Engineer: The target is a DUF1844 domain-containing protein from Pseudomonadota, possibly just one domain of it: MPEIESGTRARIAKFLPKALESAIASYQLFSEQNPEQNSVEFKKHQDACKVGIAHIELLVKLAKRTTSTDAKSDNKRSEKEILGLMETAQEEIEGYKNMAGI

The starting nanobody, numbered sequentially along its chain, is: QVQLQESGGGLVQAGGSLRLSCAASGNTDSINIMGWYRQAPGKERELVAGITNDGQTAYADSVKGRFTISRDNAKNTVYLQMNSLKPEDTAVYYCAVRLGFRPAGTGGYNYWGQGTQVTVSS

In silico complex, binder last:
Amino acid sequence: MPEIESGTRARIAKFLPKALESAIASYQLFSEQNPEQNSVEFKKHQDACKVGIAHIELLVKLAKRTTSTDAKSDNKRSEKEILGLMETAQEEIEGYKNMAGI
Amino acid sequence: QVQLQESGGGLVQAGGSLRLSCAASGNTDSINIMGWYRQAPGKERELVAGITNDGQTAYADSVKGRFTISRDNAKNTVYLQMNSLKPEDTAVYYCAVRLGFRPAGTGGYNYWGQGTQVTVSS
């Protein structure tokens, strides 16, 4: 993947906390649902959980690219928020993988 | 710390309506998800409805079309409008919140209310 242009990276870093928080909250809320005990509804639920986790993983990858080239403390507030959200995201990803046997 | 106060439970005839309210107080700036769970005698606690800060909702299949969750962020209050109530909706209803980027713990939600009884008579 080509390197992200610095102005674009700054814009992504600005909206990324909300996007990541929303994706995590959506997954957390949806994964708490108890699907009907038939194979069709169970599969629909599992597929949606997989999509939710994939969405979180993509946002985490994007977050790593926007913060990995910027080690300056001048971005502490936004960087601290993103790092906290990435930690929560990783816990959800690991929890999903453990439950799914991967 | 977050404290939750439920209200609006009670006894109602089948087909009737109730509206539950849950007001959050304390350090509420980090609340990301507010929701309602219920537990009938001898059954596991189950999600009834939940709502995120940005308005995403989820419902148990058994209540879709009958129950509506809503949220007043200015008051840190979540509501559950319950219409067309059935005897099988009888349960203790719990308000629950999940904090945003803080670890949620193993149970999913960080704070729970004390519960309010809803009883639907036939």

Analyst: Every structure and binding effect here, however plausible, is predicted rather than measured.

Engineer: The first candidate carries P103S, in the binder's CDR3. How does it fare?

Analyst: It comes out ahead in the prediction and becomes the running best. The proline only grazes the target's E91, and serine finds no steady partner. Nearby, though, the binder's F101 gains packing against target E21 and T88, so removing the rigid proline may let the loop settle.

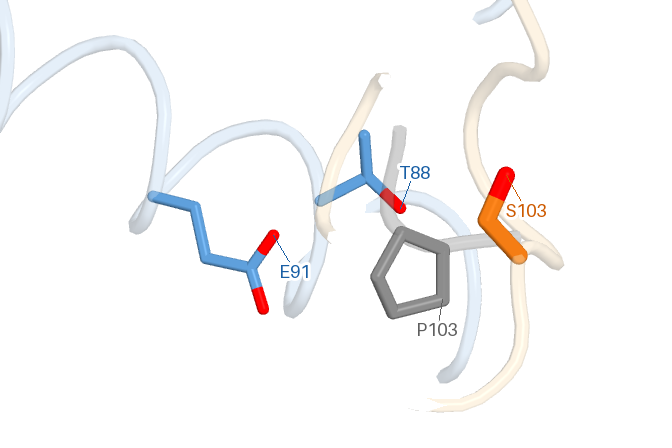
P103S near target T88 and E91, with the old side chain gray, the new one orange and target residues blue. Each close-up shows one of several predicted models, with close polar atoms joined by dashes; the text counts only contacts that most of the models share.

Engineer: What about A58K, in CDR2?

Analyst: The prediction is about level, so it is not kept. Alanine rests against target L29 and Q33; lysine keeps L29 and hydrogen-bonds to the backbone of F30 and E32. The binder's L47 and Y59 lose their contacts with target Q33, which may offset the gains.

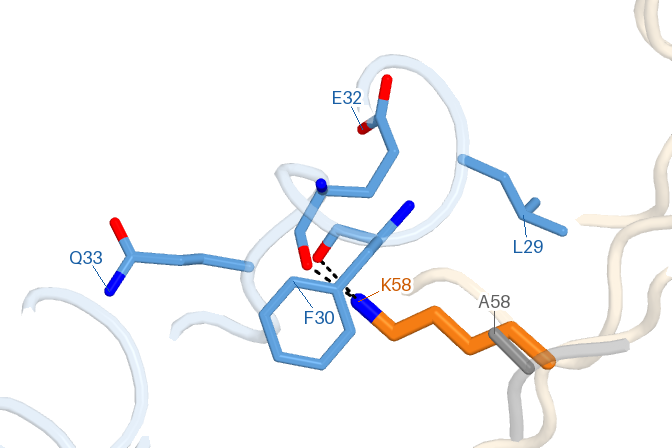
A58K with target L29, F30, E32 and Q33.

Engineer: And N32L, in CDR1?

Analyst: Again the prediction hardly moves, and the running best stands. Asparagine's hydrogen bond to target Q28 gives way to leucine packing against E21 and I24, apparently an even trade.

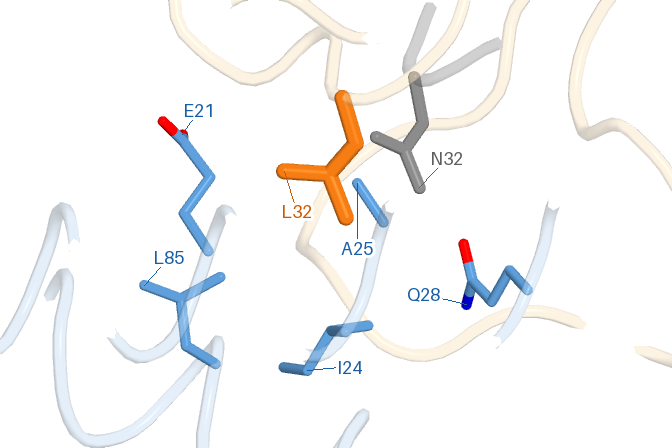
N32L with target E21, I24, A25, Q28 and L85.

Engineer: Suppose CDR2 takes G50V and D54E together.

Analyst: That candidate falls far behind in the prediction, with no reliable pose. Beforehand, G50 just brushes target L29 and D54 hydrogen-bonds to target S22. Valine may crowd the site, or the longer glutamate may misplace that bond, but the two effects cannot be separated.

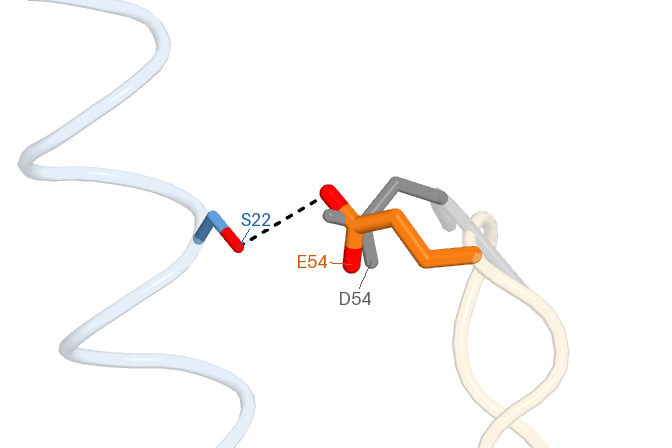
D54E beside target S22.

Engineer: What does F101R do in CDR3?

Analyst: It comes out far behind in the prediction, and its placement is uncertain. Phenylalanine lies against target E21, I24, L85 and T88, with a backbone hydrogen bond to T88. A flexible, charged arginine probably cannot replace a ring on that partly hydrophobic patch.

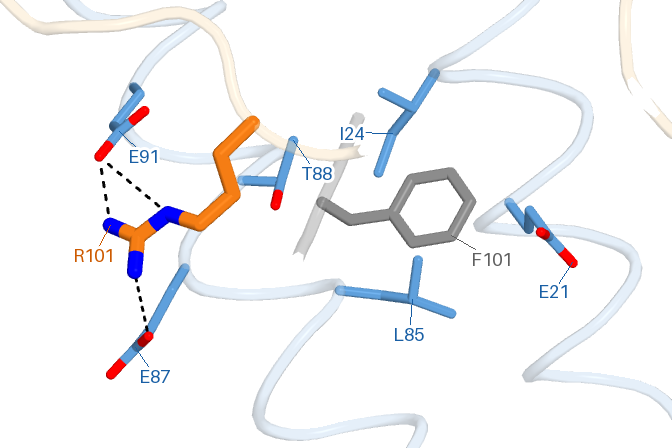
F101R with target E21, I24, L85, E87, T88 and E91.

Engineer: How about Q56R with Y59R, both in CDR2?

Analyst: The pair lands behind in the prediction. In the running best, Q56 hydrogen-bonds to target S22 and S26, and Y59's backbone bonds to target Q33. The candidate has no dependable pose, so I cannot say which arginine is responsible.

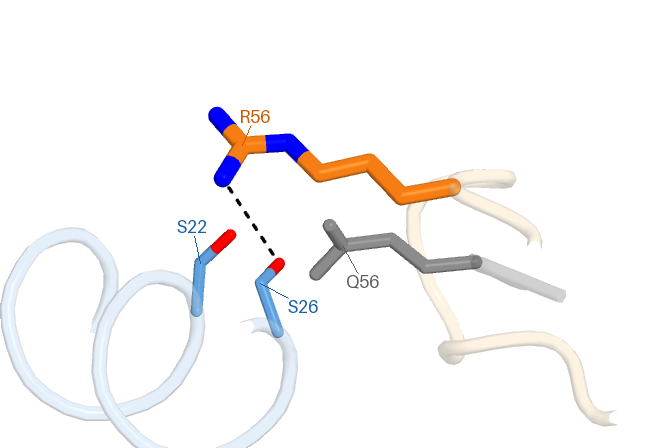
Q56R beside target S22 and S26.

Engineer: What if A58K returns, with A104I in CDR3?

Analyst: This comes out ahead in the prediction, and both substitutions carry forward. Lysine again trades target Q33 for backbone bonds to F30 and E32, and now packs against F30 as well as L29. Since A58K alone is level, I104 seems to tip the balance. Neither alanine nor isoleucine has a steady target contact there, however, so the contacts do not explain why.

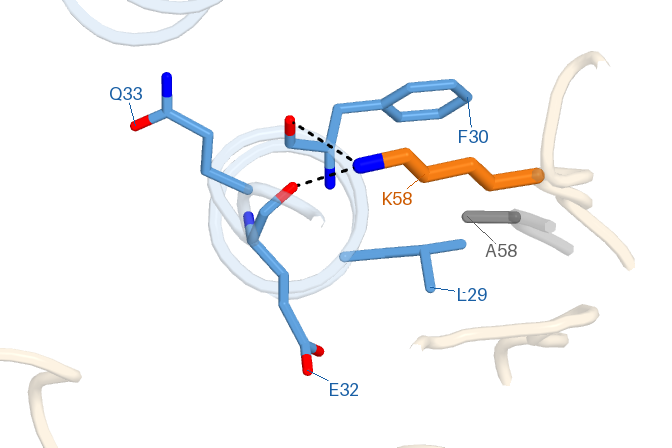
A58K with target L29, F30, E32 and Q33.

Engineer: Next is N32T in CDR1, with R102T and G105Y in CDR3.

Analyst: The prediction puts this candidate ahead, and all three join the running best. Where glycine has no steady contact, Y105 hydrogen-bonds to target Y27 and packs against Y27, E92, G95, Y96 and M99. T102 replaces arginine's glancing contacts with a backbone bond to target Q28, while T32 gives up asparagine's bond to that residue. The binder's T106 also gains a bond to target E91. A ring covering more helical surface is a plausible benefit, though no substitution is isolated.

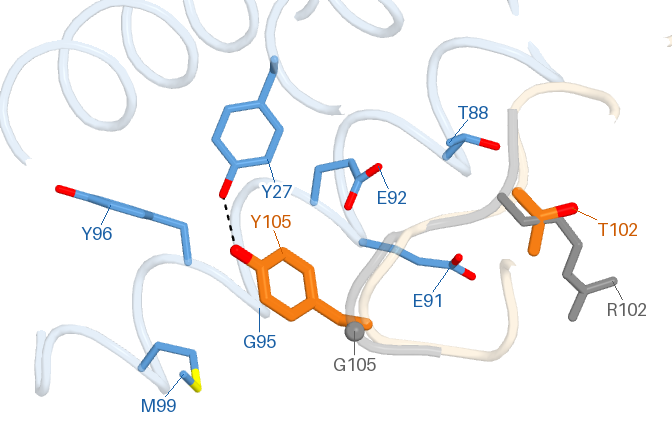
G105Y and R102T with target Y27, T88, E91, E92, G95, Y96 and M99.

Engineer: And Q56S in CDR2 with I104K in CDR3?

Analyst: They leave the design far behind in the prediction. The shorter serine loses glutamine's bonds to target S22 and S26. In the running best, I104 now packs against target Q28; lysine loses that and keeps only the backbone bond to E92. Some framework contacts disappear too. Either substitution, or both, could be costly.

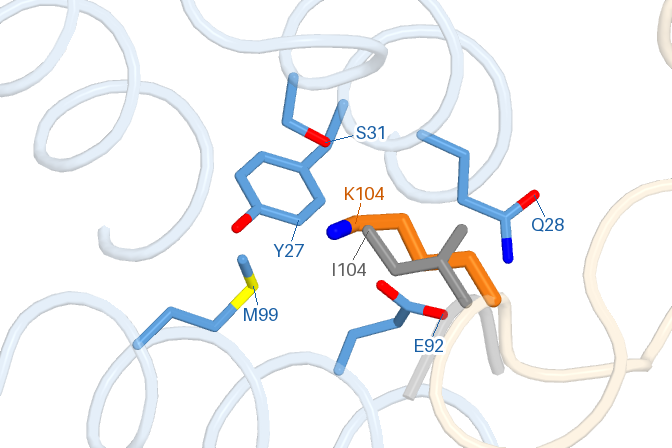
I104K with target Y27, Q28, S31, E92 and M99.

Engineer: What happens with Q56N, I104A and Y105G?

Analyst: This candidate trails in the prediction. Asparagine still bonds to target S26 but not to S22. Alanine gives up isoleucine's contacts with target Q28 and E92, and glycine removes all the tyrosine's contacts. A salt bridge gained between binder R98 and target E92 apparently cannot compensate for the combined loss.

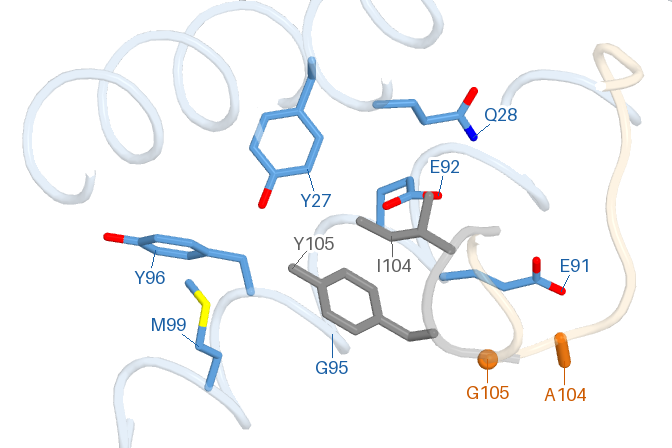
Y105G and I104A with target Y27, Q28, E91, E92, G95, Y96 and M99.

Engineer: Take Q56R again, with T102G and T106S in CDR3.

Analyst: The predicted result is behind the running best. Arginine merely skims target S26 and L29, without glutamine's hydrogen bonds, and S106 loses threonine's bond to target E91. G102 keeps the backbone bond to target Q28 and adds one to T88, but neighboring F101 loses its hold on target E21, I24 and T88. The blame may be shared.

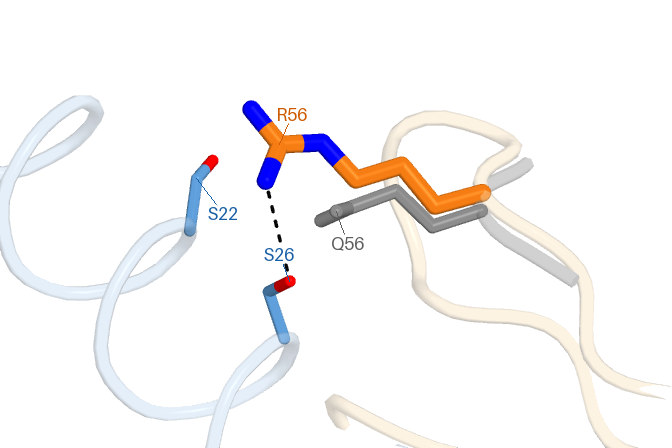
Q56R beside target S22 and S26.

Engineer: What about F101R, S103N and T106R, all in CDR3?

Analyst: Together they come out far behind in the prediction, with no trustworthy pose. In the running best, F101 covers target E21, I24 and L85, S103 now bonds to E92, and T106 bonds to E91. F101R is very damaging by itself, so this says little about the other two.

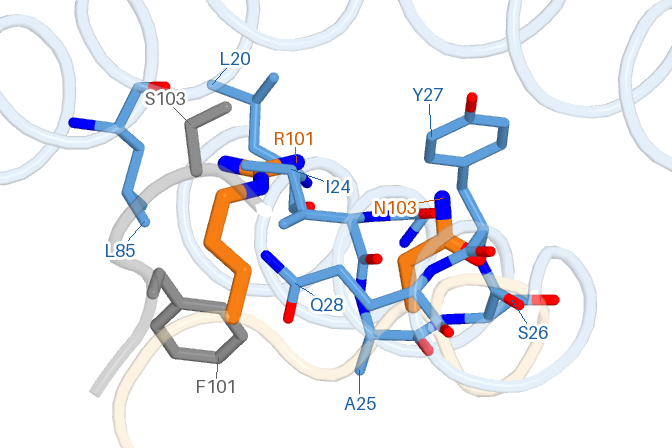
F101R and S103N laid onto the earlier design's pose, with target L20, A23, I24, A25, S26, Y27, Q28 and L85.

Engineer: And T57R in CDR2, with F101D and S103T?

Analyst: The prediction places this far behind, and the binder shifts position. T57 lightly touches target L29 and F30, whereas R57 forms a salt bridge with E92. D101 and T103 hold none of their predecessors' contacts. This fits a dislike of charge at binder position 101, although all three substitutions could contribute.

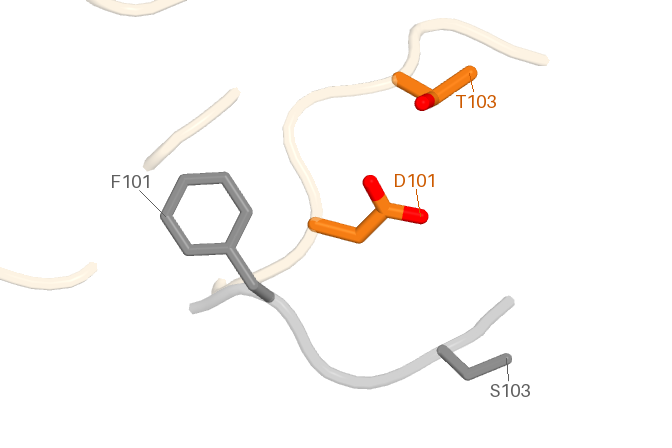
F101D and S103T, with the old binder laid onto the new pose and no target residue close enough to draw.

Engineer: How does D54G do alone in CDR2?

Analyst: It comes out behind in the prediction. Glycine loses aspartate's hydrogen bond to target S22, and the binder's Q56 loses its bond to the S22 backbone. Aspartate probably helps anchor this part of the loop.

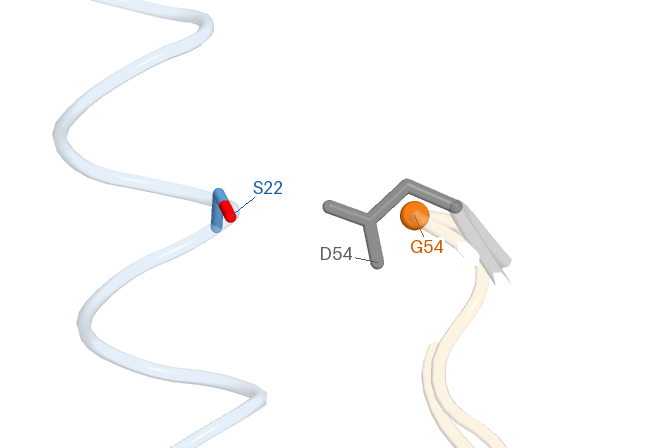
D54G beside target S22.

Engineer: What do G100L and F101Y do together in CDR3?

Analyst: They move ahead in the prediction, and both enter the running best. Glycine has no steady contact, while L100 packs against target E21 and L85. Y101 keeps L85 and adds G84, giving up phenylalanine's contacts with E21, I24 and T88. The binder's N53 also gains a bond to target E21. Leucine and a ring seem to share this patch well, but neither can take sole credit.

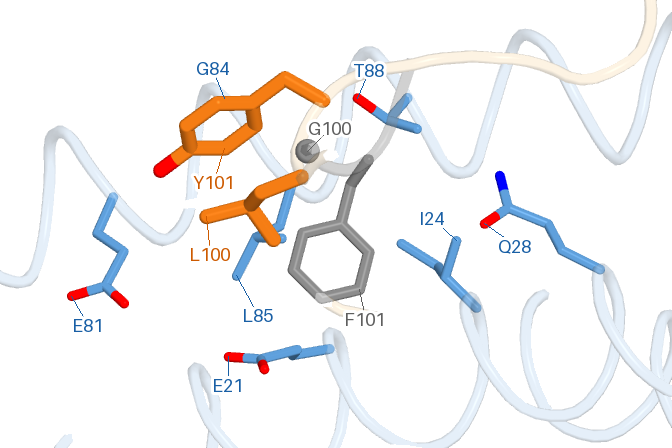
F101Y and G100L with target E21, I24, Q28, E81, G84, L85 and T88.

Engineer: And I104K with Y105F?

Analyst: That pair drops behind in the prediction. Lysine keeps the backbone bond to target E92 but exchanges packing on Y27 and Q28 for a hydrogen bond to S31. Phenylalanine, lacking the hydroxyl, loses the bond to target Y27, and the packing against Y96 goes too. Either loss may matter.

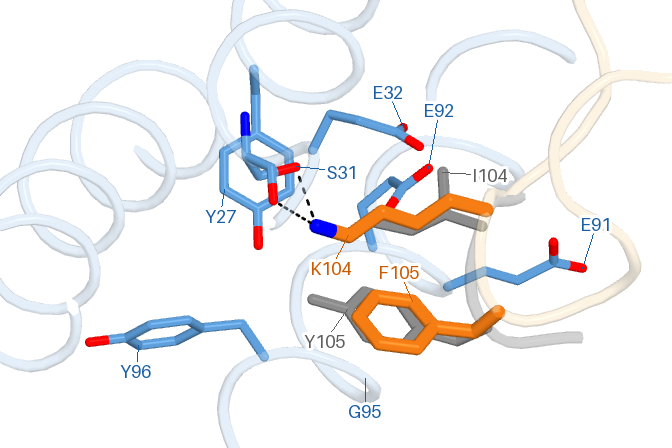
Y105F and I104K with target Y27, S31, E32, E91, E92, G95 and Y96.

Engineer: Which design is best overall?

Analyst: The one carrying N32T, A58K, G100L, F101Y, R102T, P103S, A104I and G105Y. It comes out far ahead of the start in the prediction, with moderate confidence in the modelled interface. Its sequence is: QVQLQESGGGLVQAGGSLRLSCAASGNTDSITIMGWYRQAPGKERELVAGITNDGQTKYADSVKGRFTISRDNAKNTVYLQMNSLKPEDTAVYYCAVRLLYTSIYTGGYNYWGQGTQVTVSS

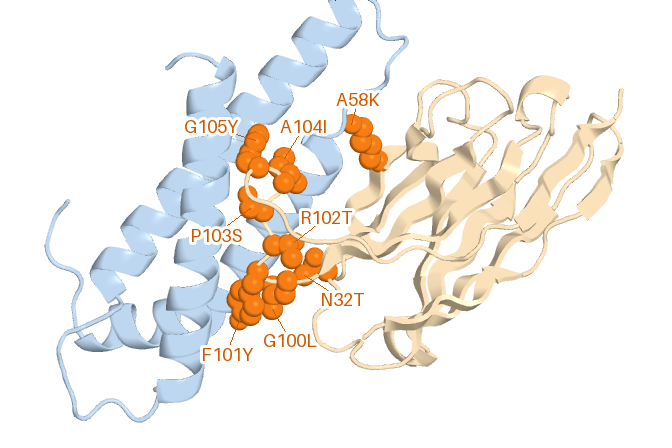
The whole final complex, with the target pale blue, the binder pale orange and side chains that differ from the start as orange spheres.

Engineer: So what does this target want from a binder?

Analyst: The predictions favor a CDR3 that covers the target's helices with hydrophobic and aromatic side chains. That means leucine at binder position 100 and a ring at 101, both against target L85, then isoleucine at 104 against Y27 and Q28, and tyrosine at 105 bonding to Y27 and lying along E92, G95 and Y96. Between them, the binder's small, polar T102 and S103 bond to target Q28 and E92.

In CDR2, they favor keeping D54 and Q56 for hydrogen bonds to target S22 and S26, while K58 reaches the target backbone at F30 and E32 but brings no gain alone. The binder's I33 against target A25, Q28 and L29, and its Y37 against E32, also support the modelled interface, though neither is varied.

The predictions argue against charge at binder position 101 and against removing the aspartate at 54. Every candidate replacing Q56, I104 or Y105 also falls behind, though always with other substitutions present. Despite the target's many glutamates, adding positive charge is no dependable route to better predicted binding.